# Substitutions in a minibinder against a Clostridium DUF4325 protein

The target was a DUF4325 domain-containing protein from Clostridium.

Target sequence: MKEVKVRDLIGSELKNEDAIILKGLIAENLQNKIVLDFEDTKTIPGTFFASLLTDLISTKTREYIASNVVVKNLSNESDFKRVLLGTSMC

Starting binder sequence: SPAREIDARKTLRLIERMAREQPDPEARRFLRRIRPYFRRAMRLLERGEDELFVMLLRAIANFLEEKEASGELITPKEAAALLRRLRRMIRRNQ

Folding the sequences together gives this model.
């Protein structure tokens, strides 16, 4: 299990384009489970989570991602879970 | 390791020079996007966070590969050169 403080890796203000960097980290560590620690980050927009998770979900299942990615100290964890566990239309 | 820090510093200087001197404005913008992540990698190396350093270099390399594969690569020659340097640094730290 790998634990990463997100602020140390990509800074405290997370812009949508920073999601691509974090996505690569998640993809490489998904089989070993990864913990993302958002301590001391600013409020994160839901579009960041969409940028982060969409490609991962397209290559793995939502269940697999949810089982192997844990978030800590995230003030809007509900936004993260909404994007990850979101509902497909139809 | 002083040798790894020197190599990383040289690579950062090359990125900064290319970002200043590249005549293509899209190439300059792209190189400016890479620069802060490489600086973060250098700080991780300086803290002795060798594993996180390598992980961030791999993430930057994956970003470059995704841009190349998607056809959104702005400066293929410069991206290829930077990718070769990143891969070499990753190999040396394994």
């Amino acid at each position: 299990m790998k634990e990463v403080k997100v602020r140390d890796l990509i800074g405290s203000e997370l812009k949508n384009e920073d999601a691509i960097i974090l996505k690569g980290l998640i993809a490489e560590n998904l089989q070993n489970k990864i913990v993302l620690d958002f301590e001391d980050t600013k409020t994160i927009p839901g579009t960041f989570f969409a940028s982060l998770l969409t490609d991962l979900i397209s290559t793995k299942t939502r269940e697999y991602i949810a089982s192997n990615v844990v978030v800590k100290n995230l003030s809007n964890e509900s936004d993260f879970k909404r994007v990850l566990l979101g509902t497909s239309m139809c | 390791s002083p040798a790894r820090e020197i190599d990383a510093r040289k690579t950062l200087r090359l990125i900064e020079r290319m970002a200043r001197e590249q005549p293509d404005p899209e190439a300059r913008r792209f190189l400016r996007r890479i620069r802060p992540y490489f600086r973060r990698a250098m700080r991780l190396l300086e803290r002795g966070e060798d594993e996180l350093f390598v992980m961030l270099l791999r993430a930057i390399a994956n970003f470059l590969e995704e841009k190349e594969a998607s056809g959104e690569l702005i400066t293929p020659k410069e991206a290829a050169a930077l990718l070769r340097r990143l891969r070499r640094m990753i190999r040396r730290n394994q």

Every structure and binding outcome described here was computed rather than measured.

## Trial 1: Arg58→Glu/Ile60→Arg

After Arg58→Glu/Ile60→Arg in helix 3, the binder showed a predicted loss in affinity relative to the starting design, which remained the baseline. Arg58 had rested against the target's Glu28, and Ile60 had grazed its Ile21. The variant could not be placed reliably on the target. Either an acid beside Glu28 or a charge near hydrophobic Ile21 could have been responsible.

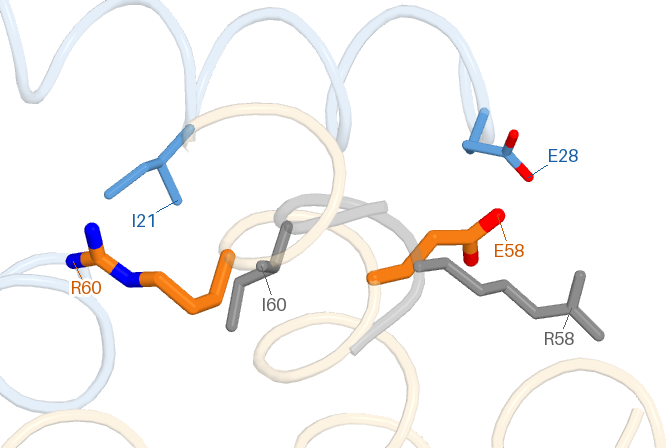
Arg58→Glu/Ile60→Arg with target Ile21 and Glu28, showing old side chains in gray, new ones in orange and target residues in blue. Throughout, dashed lines are the polar contacts of just the one model drawn; the text follows the consensus of the predictions, so the two can differ.

## Trial 2: Arg33→Tyr/Tyr37→His

Arg33→Tyr/Tyr37→His, in helix 2, was expected to weaken binding and was not kept. Arg33 had formed salt bridges with the target's Glu17 and Asp18, while Tyr37 had lain against target Ile10, Asp18 and Ile21 and hydrogen-bonded to Asp18. No dependable arrangement emerged for the variant. The pair removed a positive charge from an acidic patch and shrank a well-placed aromatic ring, and either change may have mattered.

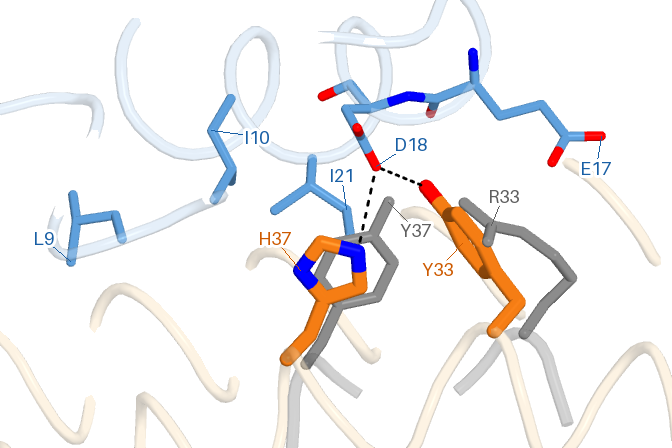
Arg33→Tyr/Tyr37→His with target Leu9, Ile10, Glu17, Asp18 and Ile21.

## Trial 3: Ile60→Val/Phe63→Leu

Introduced into helix 3 of the baseline, Ile60→Val/Phe63→Leu produced no net change in predicted binding. Val60 brushed the target's Ile21 as isoleucine had, while Leu63 kept the phenylalanine's contact with target Ile20 but no longer reached Ile21. Salt bridges from binder Arg33 to target Asp18 and from binder Glu66 to target Lys23 also disappeared. Smaller hydrophobic side chains seemed tolerable here, but the baseline stayed unchanged.

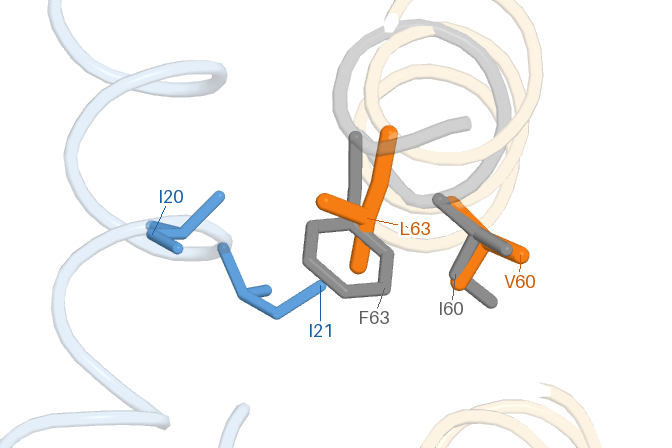
Ile60→Val/Phe63→Leu with target Ile20 and Ile21.

## Trial 4: Arg40→Leu

The binder bearing Arg40→Leu was predicted to stick to the target less well than the baseline and was set aside. From helix 2, Arg40 had leaned on the target's Ile10 and hydrogen-bonded to its backbone. A leucine side chain cannot make that bond, which suggested a need for polarity here, although the variant's position was too uncertain to confirm this.

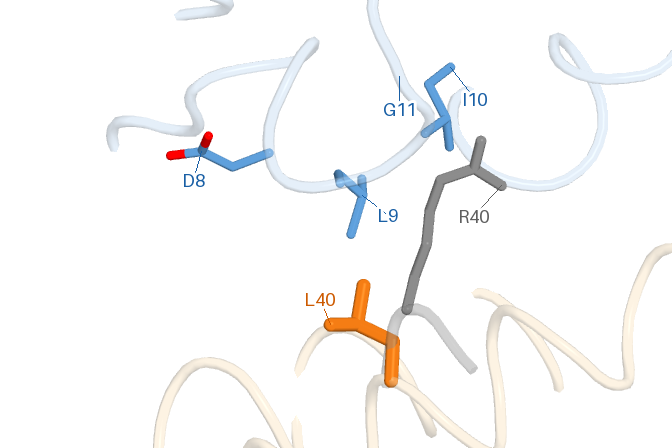
Arg40→Leu with target Asp8, Leu9, Ile10 and Gly11.

## Trial 5: Ile60→Tyr

With Ile60→Tyr in place, the modelled binder appeared to underperform the baseline, so isoleucine stayed. Ile60 had made only glancing contact with the target's Ile21, yet the variant had no well-defined binding mode. Since valine had been tolerated and arginine had been part of a losing pair, this helix 3 site may have had room only for a compact hydrophobic residue.

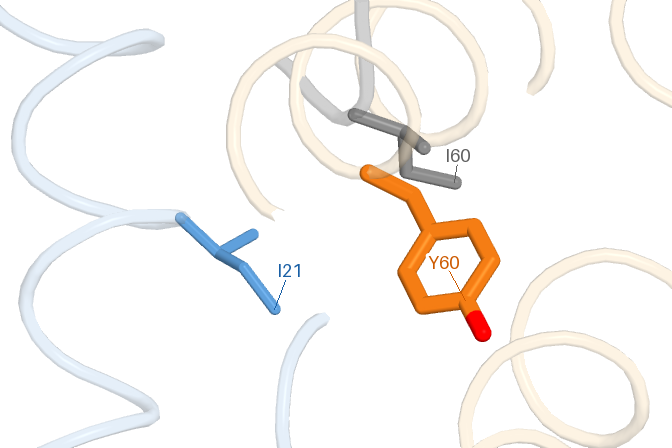
Ile60→Tyr with target Ile21.

## Trial 6: Leu56→Ile

Predicted affinity for Leu56→Ile was essentially unaltered, and the substitution was not adopted. Both isomers sat against the target's Leu9 from helix 3. Binder Tyr37 gained a hydrogen bond to the backbone of target Asp18, and binder Ala59 met target Gly24. Meanwhile, binder Arg33 lost its packing against target Glu17 and its salt bridge to Asp18, and binder Phe63 left target Ile21. These shifts apparently balanced out or mattered little.

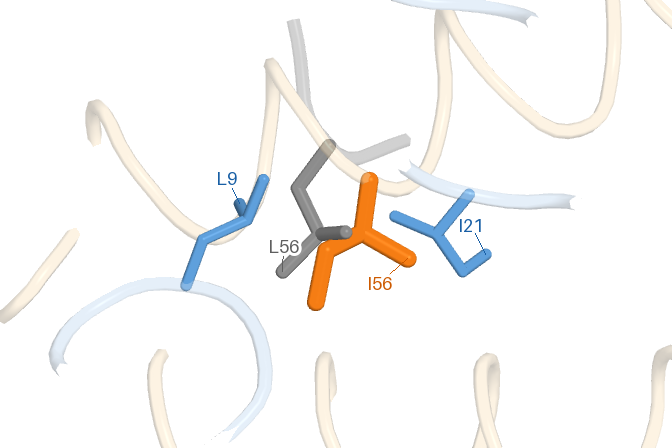
Leu56→Ile with target Leu9 and Ile21.

## Trial 7: Leu52→Ile

After Leu52→Ile, the binder showed a large gain in predicted affinity and became the new baseline. Leu52, in helix 3, had only skimmed Val4 on a target strand, whereas Ile52 settled against it. Isoleucine branches closer to the backbone, which probably put its hydrophobic bulk where the valine could meet it. The gain came even though binder Arg33 lost its packing against target Glu17 and its salt bridge to Asp18, and binder Glu66 lost its bridge to target Lys23.

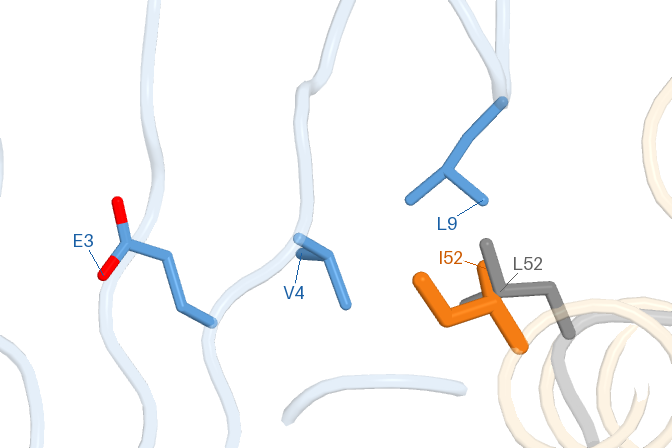
Leu52→Ile with target Glu3, Val4 and Leu9.

## Trial 8: Leu56→Gln

Leu56→Gln was expected to leave binding about as it was, and leucine was retained. Gln56 preserved the contact with the target's Leu9 and added a hydrogen bond to that residue's backbone. The new bond may only have repaid the cost of taking a polar amide out of water.

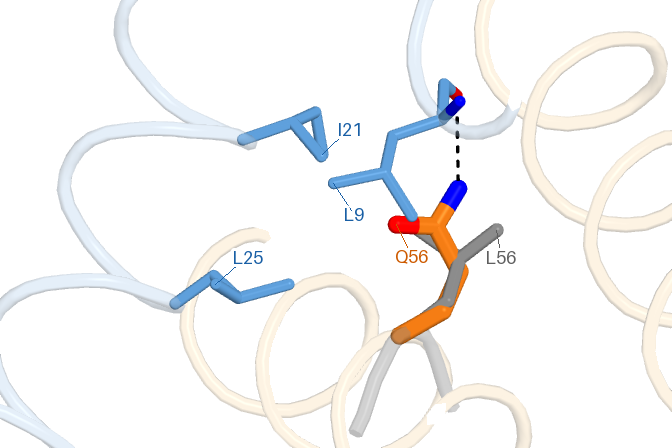
Leu56→Gln with target Leu9, Ile21 and Leu25.

## Trial 9: Arg58→Glu

Introduced alone into the baseline, Arg58→Glu produced a large loss in predicted binding and was dropped. Arginine had lain along the target's Glu28, and the glutamate variant yielded no trustworthy complex. Repulsion between the two acids was the likely cause. This substitution could therefore have contributed to the loss in trial 1, though the effect of Ile60→Arg remained unknown.

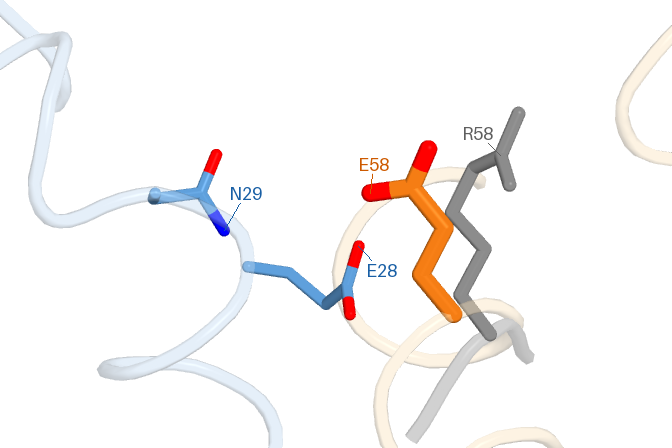
Arg58→Glu with target Glu28 and Asn29.

## Trial 10: Met55→Phe

The binder bearing Met55→Phe was computed to hold the target far more weakly than the baseline, so methionine stayed. From helix 3, Met55 had spanned the target's Lys2, Val4 and Leu25. Phe55 kept Leu25 but traded the two strand residues for Leu9, Gly24 and Glu28. Farther away, binder Arg33 lost its hydrogen bond to the backbone of target Glu17, and binder Phe63 left target Ile20. The rigid ring seemed to disturb a fit that flexible methionine had allowed.

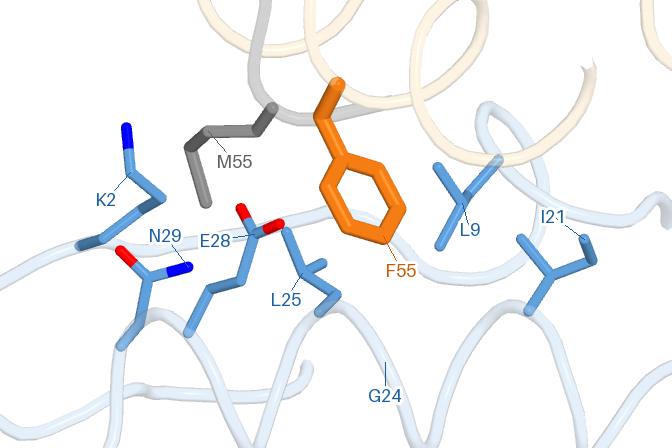
Met55→Phe with target Lys2, Leu9, Gly24, Leu25 and Glu28 among the residues drawn.

## Trial 11: Glu51→Pro

With Glu51→Pro in place, the binder fell far short of the baseline in predicted binding and was discarded. Glu51, early in helix 3, had nestled against the target's Lys2 and formed a salt bridge with it. The variant could not be positioned with any certainty. Proline removed the complementary charge and may also have distorted the backbone next to binder Ile52.

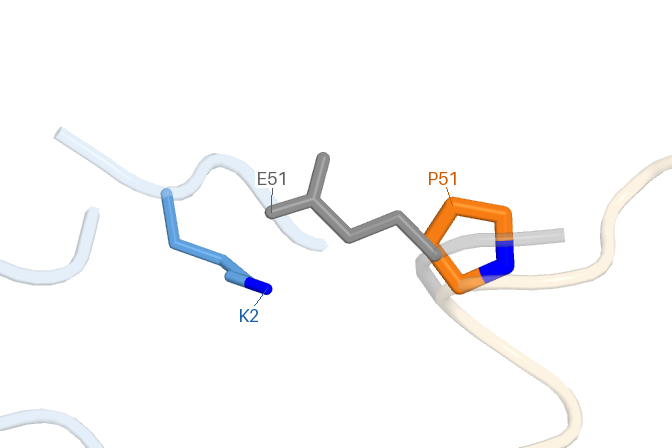
Glu51→Pro with target Lys2.

## Trial 12: Ala59→Leu/Phe63→Gln

Predicted affinity for Ala59→Leu/Phe63→Gln was compromised, and neither helix 3 substitution was kept. Ala59 had touched the target's Ile21 and Leu25, and Leu59 additionally reached Leu9 and Gly24. Gln63 retained the phenylalanine's contact with target Ile20 but lost Ile21.

Elsewhere, binder Ile52 moved from target Val4 to Asp8, and binder Arg47 lost its salt bridge to that aspartate. Binder Arg33 gained contact with target Glu17, and binder Arg40 hydrogen-bonded to the backbone of target Arg7. Extra bulk at 59 may have displaced the helix, but its effect could not be separated from that of added polarity at 63.

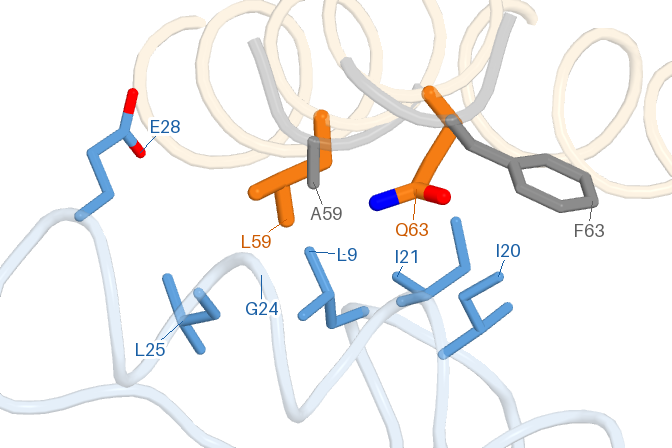
Ala59→Leu/Phe63→Gln with target Leu9, Ile20, Ile21, Gly24, Leu25 and Glu28.

## Trial 13: Glu51→Asp

After Glu51→Asp, the binder showed roughly the same predicted affinity as the baseline, which was retained. The shorter aspartate gave up glutamate's packing against the target's Lys2 but preserved the salt bridge. Together with the proline result, this suggested that negative charge, an undistorted backbone or both mattered more here than side-chain length.

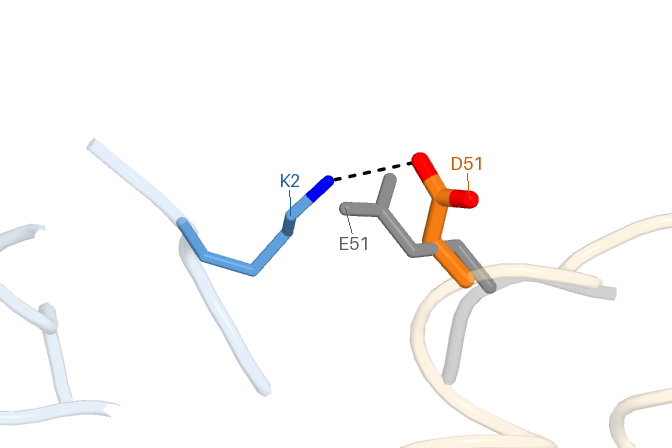
Glu51→Asp with target Lys2.

## Trial 14: Pro36→Lys/Arg40→Asn

Pro36→Lys/Arg40→Asn was expected to improve binding, and both substitutions joined Ile52 in the new baseline. Pro36 had made no consistent contact with the target, whereas Lys36 formed a salt bridge with its Asp18. Arg40 had stretched across target Asp8, Leu9, Ile10 and Gly11, while the shorter Asn40 sat against Leu9 and hydrogen-bonded to its backbone. Binder Arg33 also regained its packing against target Glu17.

The added charge pair, the backbone hydrogen bond and a steadier helix 2 without proline were all plausible contributors. Neither substitution was tried alone, so the credit could not be divided.

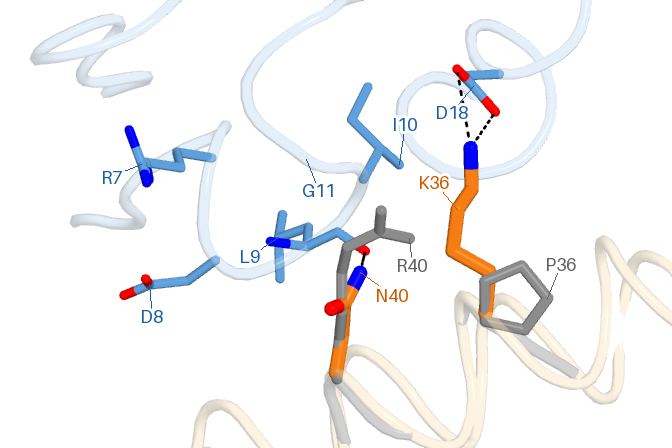
Pro36→Lys/Arg40→Asn with target Arg7, Asp8, Leu9, Ile10, Gly11 and Asp18.

## Trial 15: Leu56→Phe

Introduced into the baseline, Leu56→Phe produced no net change in computed binding and was not carried forward. Phe56 kept leucine's contact with the target's Leu9 and extended to Ile21 and Leu25. Binder Met55 and Ile60 gained contacts with target Asn29 and Ile21, respectively, while binder Leu44 and Arg58 lost theirs with target Asp8 and Glu28. Binder Arg33 exchanged its hydrogen bond to the backbone of target Glu17 for a salt bridge with that residue. The ring seemed to redistribute contacts without improving the overall fit.

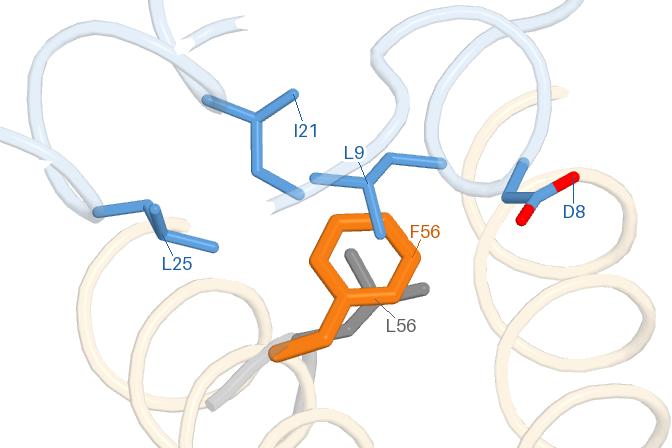
Leu56→Phe with target Asp8, Leu9, Ile21 and Leu25.

## Trial 16: Ala59→Phe

The binder bearing Ala59→Phe was predicted to stick far less well than the baseline, so alanine stayed. Ala59 had rested on the target's Leu25, and Phe59 spread over Ile21, Gly24, Leu25 and Glu28. Although binder Arg58 gained a salt bridge to target Glu28, binder Glu51 and Ile52 lost their packing against target Lys2 and Val4. Binder Arg33 also lost its hydrogen bond to the backbone of target Glu17. As in trial 12, a larger residue at 59 coincided with loss of the Ile52 contact to target Val4, suggesting that it acted as a wedge.

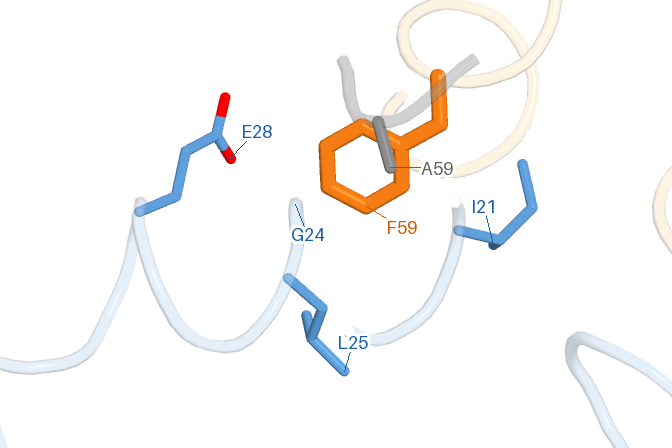
Ala59→Phe with target Ile21, Gly24, Leu25 and Glu28.

## The resulting design and what the target wants

The best design came from trial 14. It carried Pro36→Lys/Arg40→Asn/Leu52→Ile and was predicted to bind far better than the starting design, with a confidently modelled interface.

Final binder sequence: SPAREIDARKTLRLIERMAREQPDPEARRFLRRIRKYFRNAMRLLERGEDEIFVMLLRAIANFLEEKEASGELITPKEAAALLRRLRRMIRRNQ

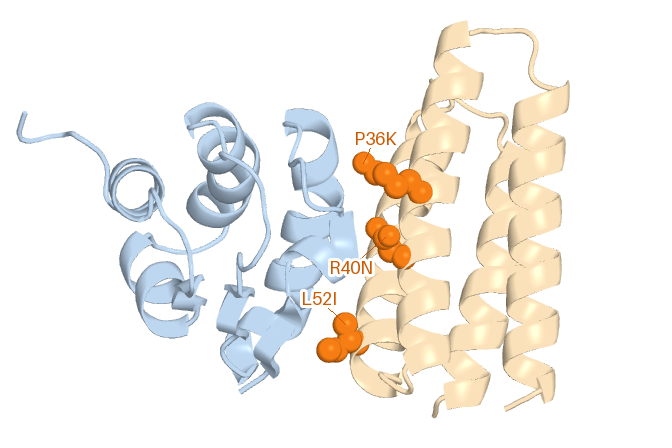
The whole final complex, with the target in pale blue, the binder in pale orange and side chains that differ from the start as orange spheres.

On helix 3, the predictions favored a closely fitted hydrophobic face: isoleucine at 52 against target Val4, flexible methionine at 55 across target Lys2, Val4 and Leu25, and small alanine at 59 against target Leu25. Binder Phe63 covered target Ile20 and Ile21, though leucine there was tolerated alongside valine at 60. Position 56 was permissive, accepting isoleucine, glutamine or phenylalanine. Around this face, the models preferred an acid at 51 for target Lys2 and arginine over glutamate at 58 beside target Glu28.

On helix 2, the predictions favored basic residues at 33 and 36 facing target Glu17 and Asp18, tyrosine at 37 against target Ile10, Asp18 and Ile21, and a hydrogen-bond donor at 40 near the target backbone. Much of that evidence came from paired substitutions. Other final contacts went untested: binder Arg29 with target Glu17, binder Leu44 and Arg47 with target Asp8, and binder Asn62 with target Glu28.

The predictions argued most strongly against proline at 51, phenylalanine at 55 or 59, and glutamate at 58, and also against leucine at 40 and tyrosine at 60. They favored matching the target's shape and charge over touching more of it with larger side chains.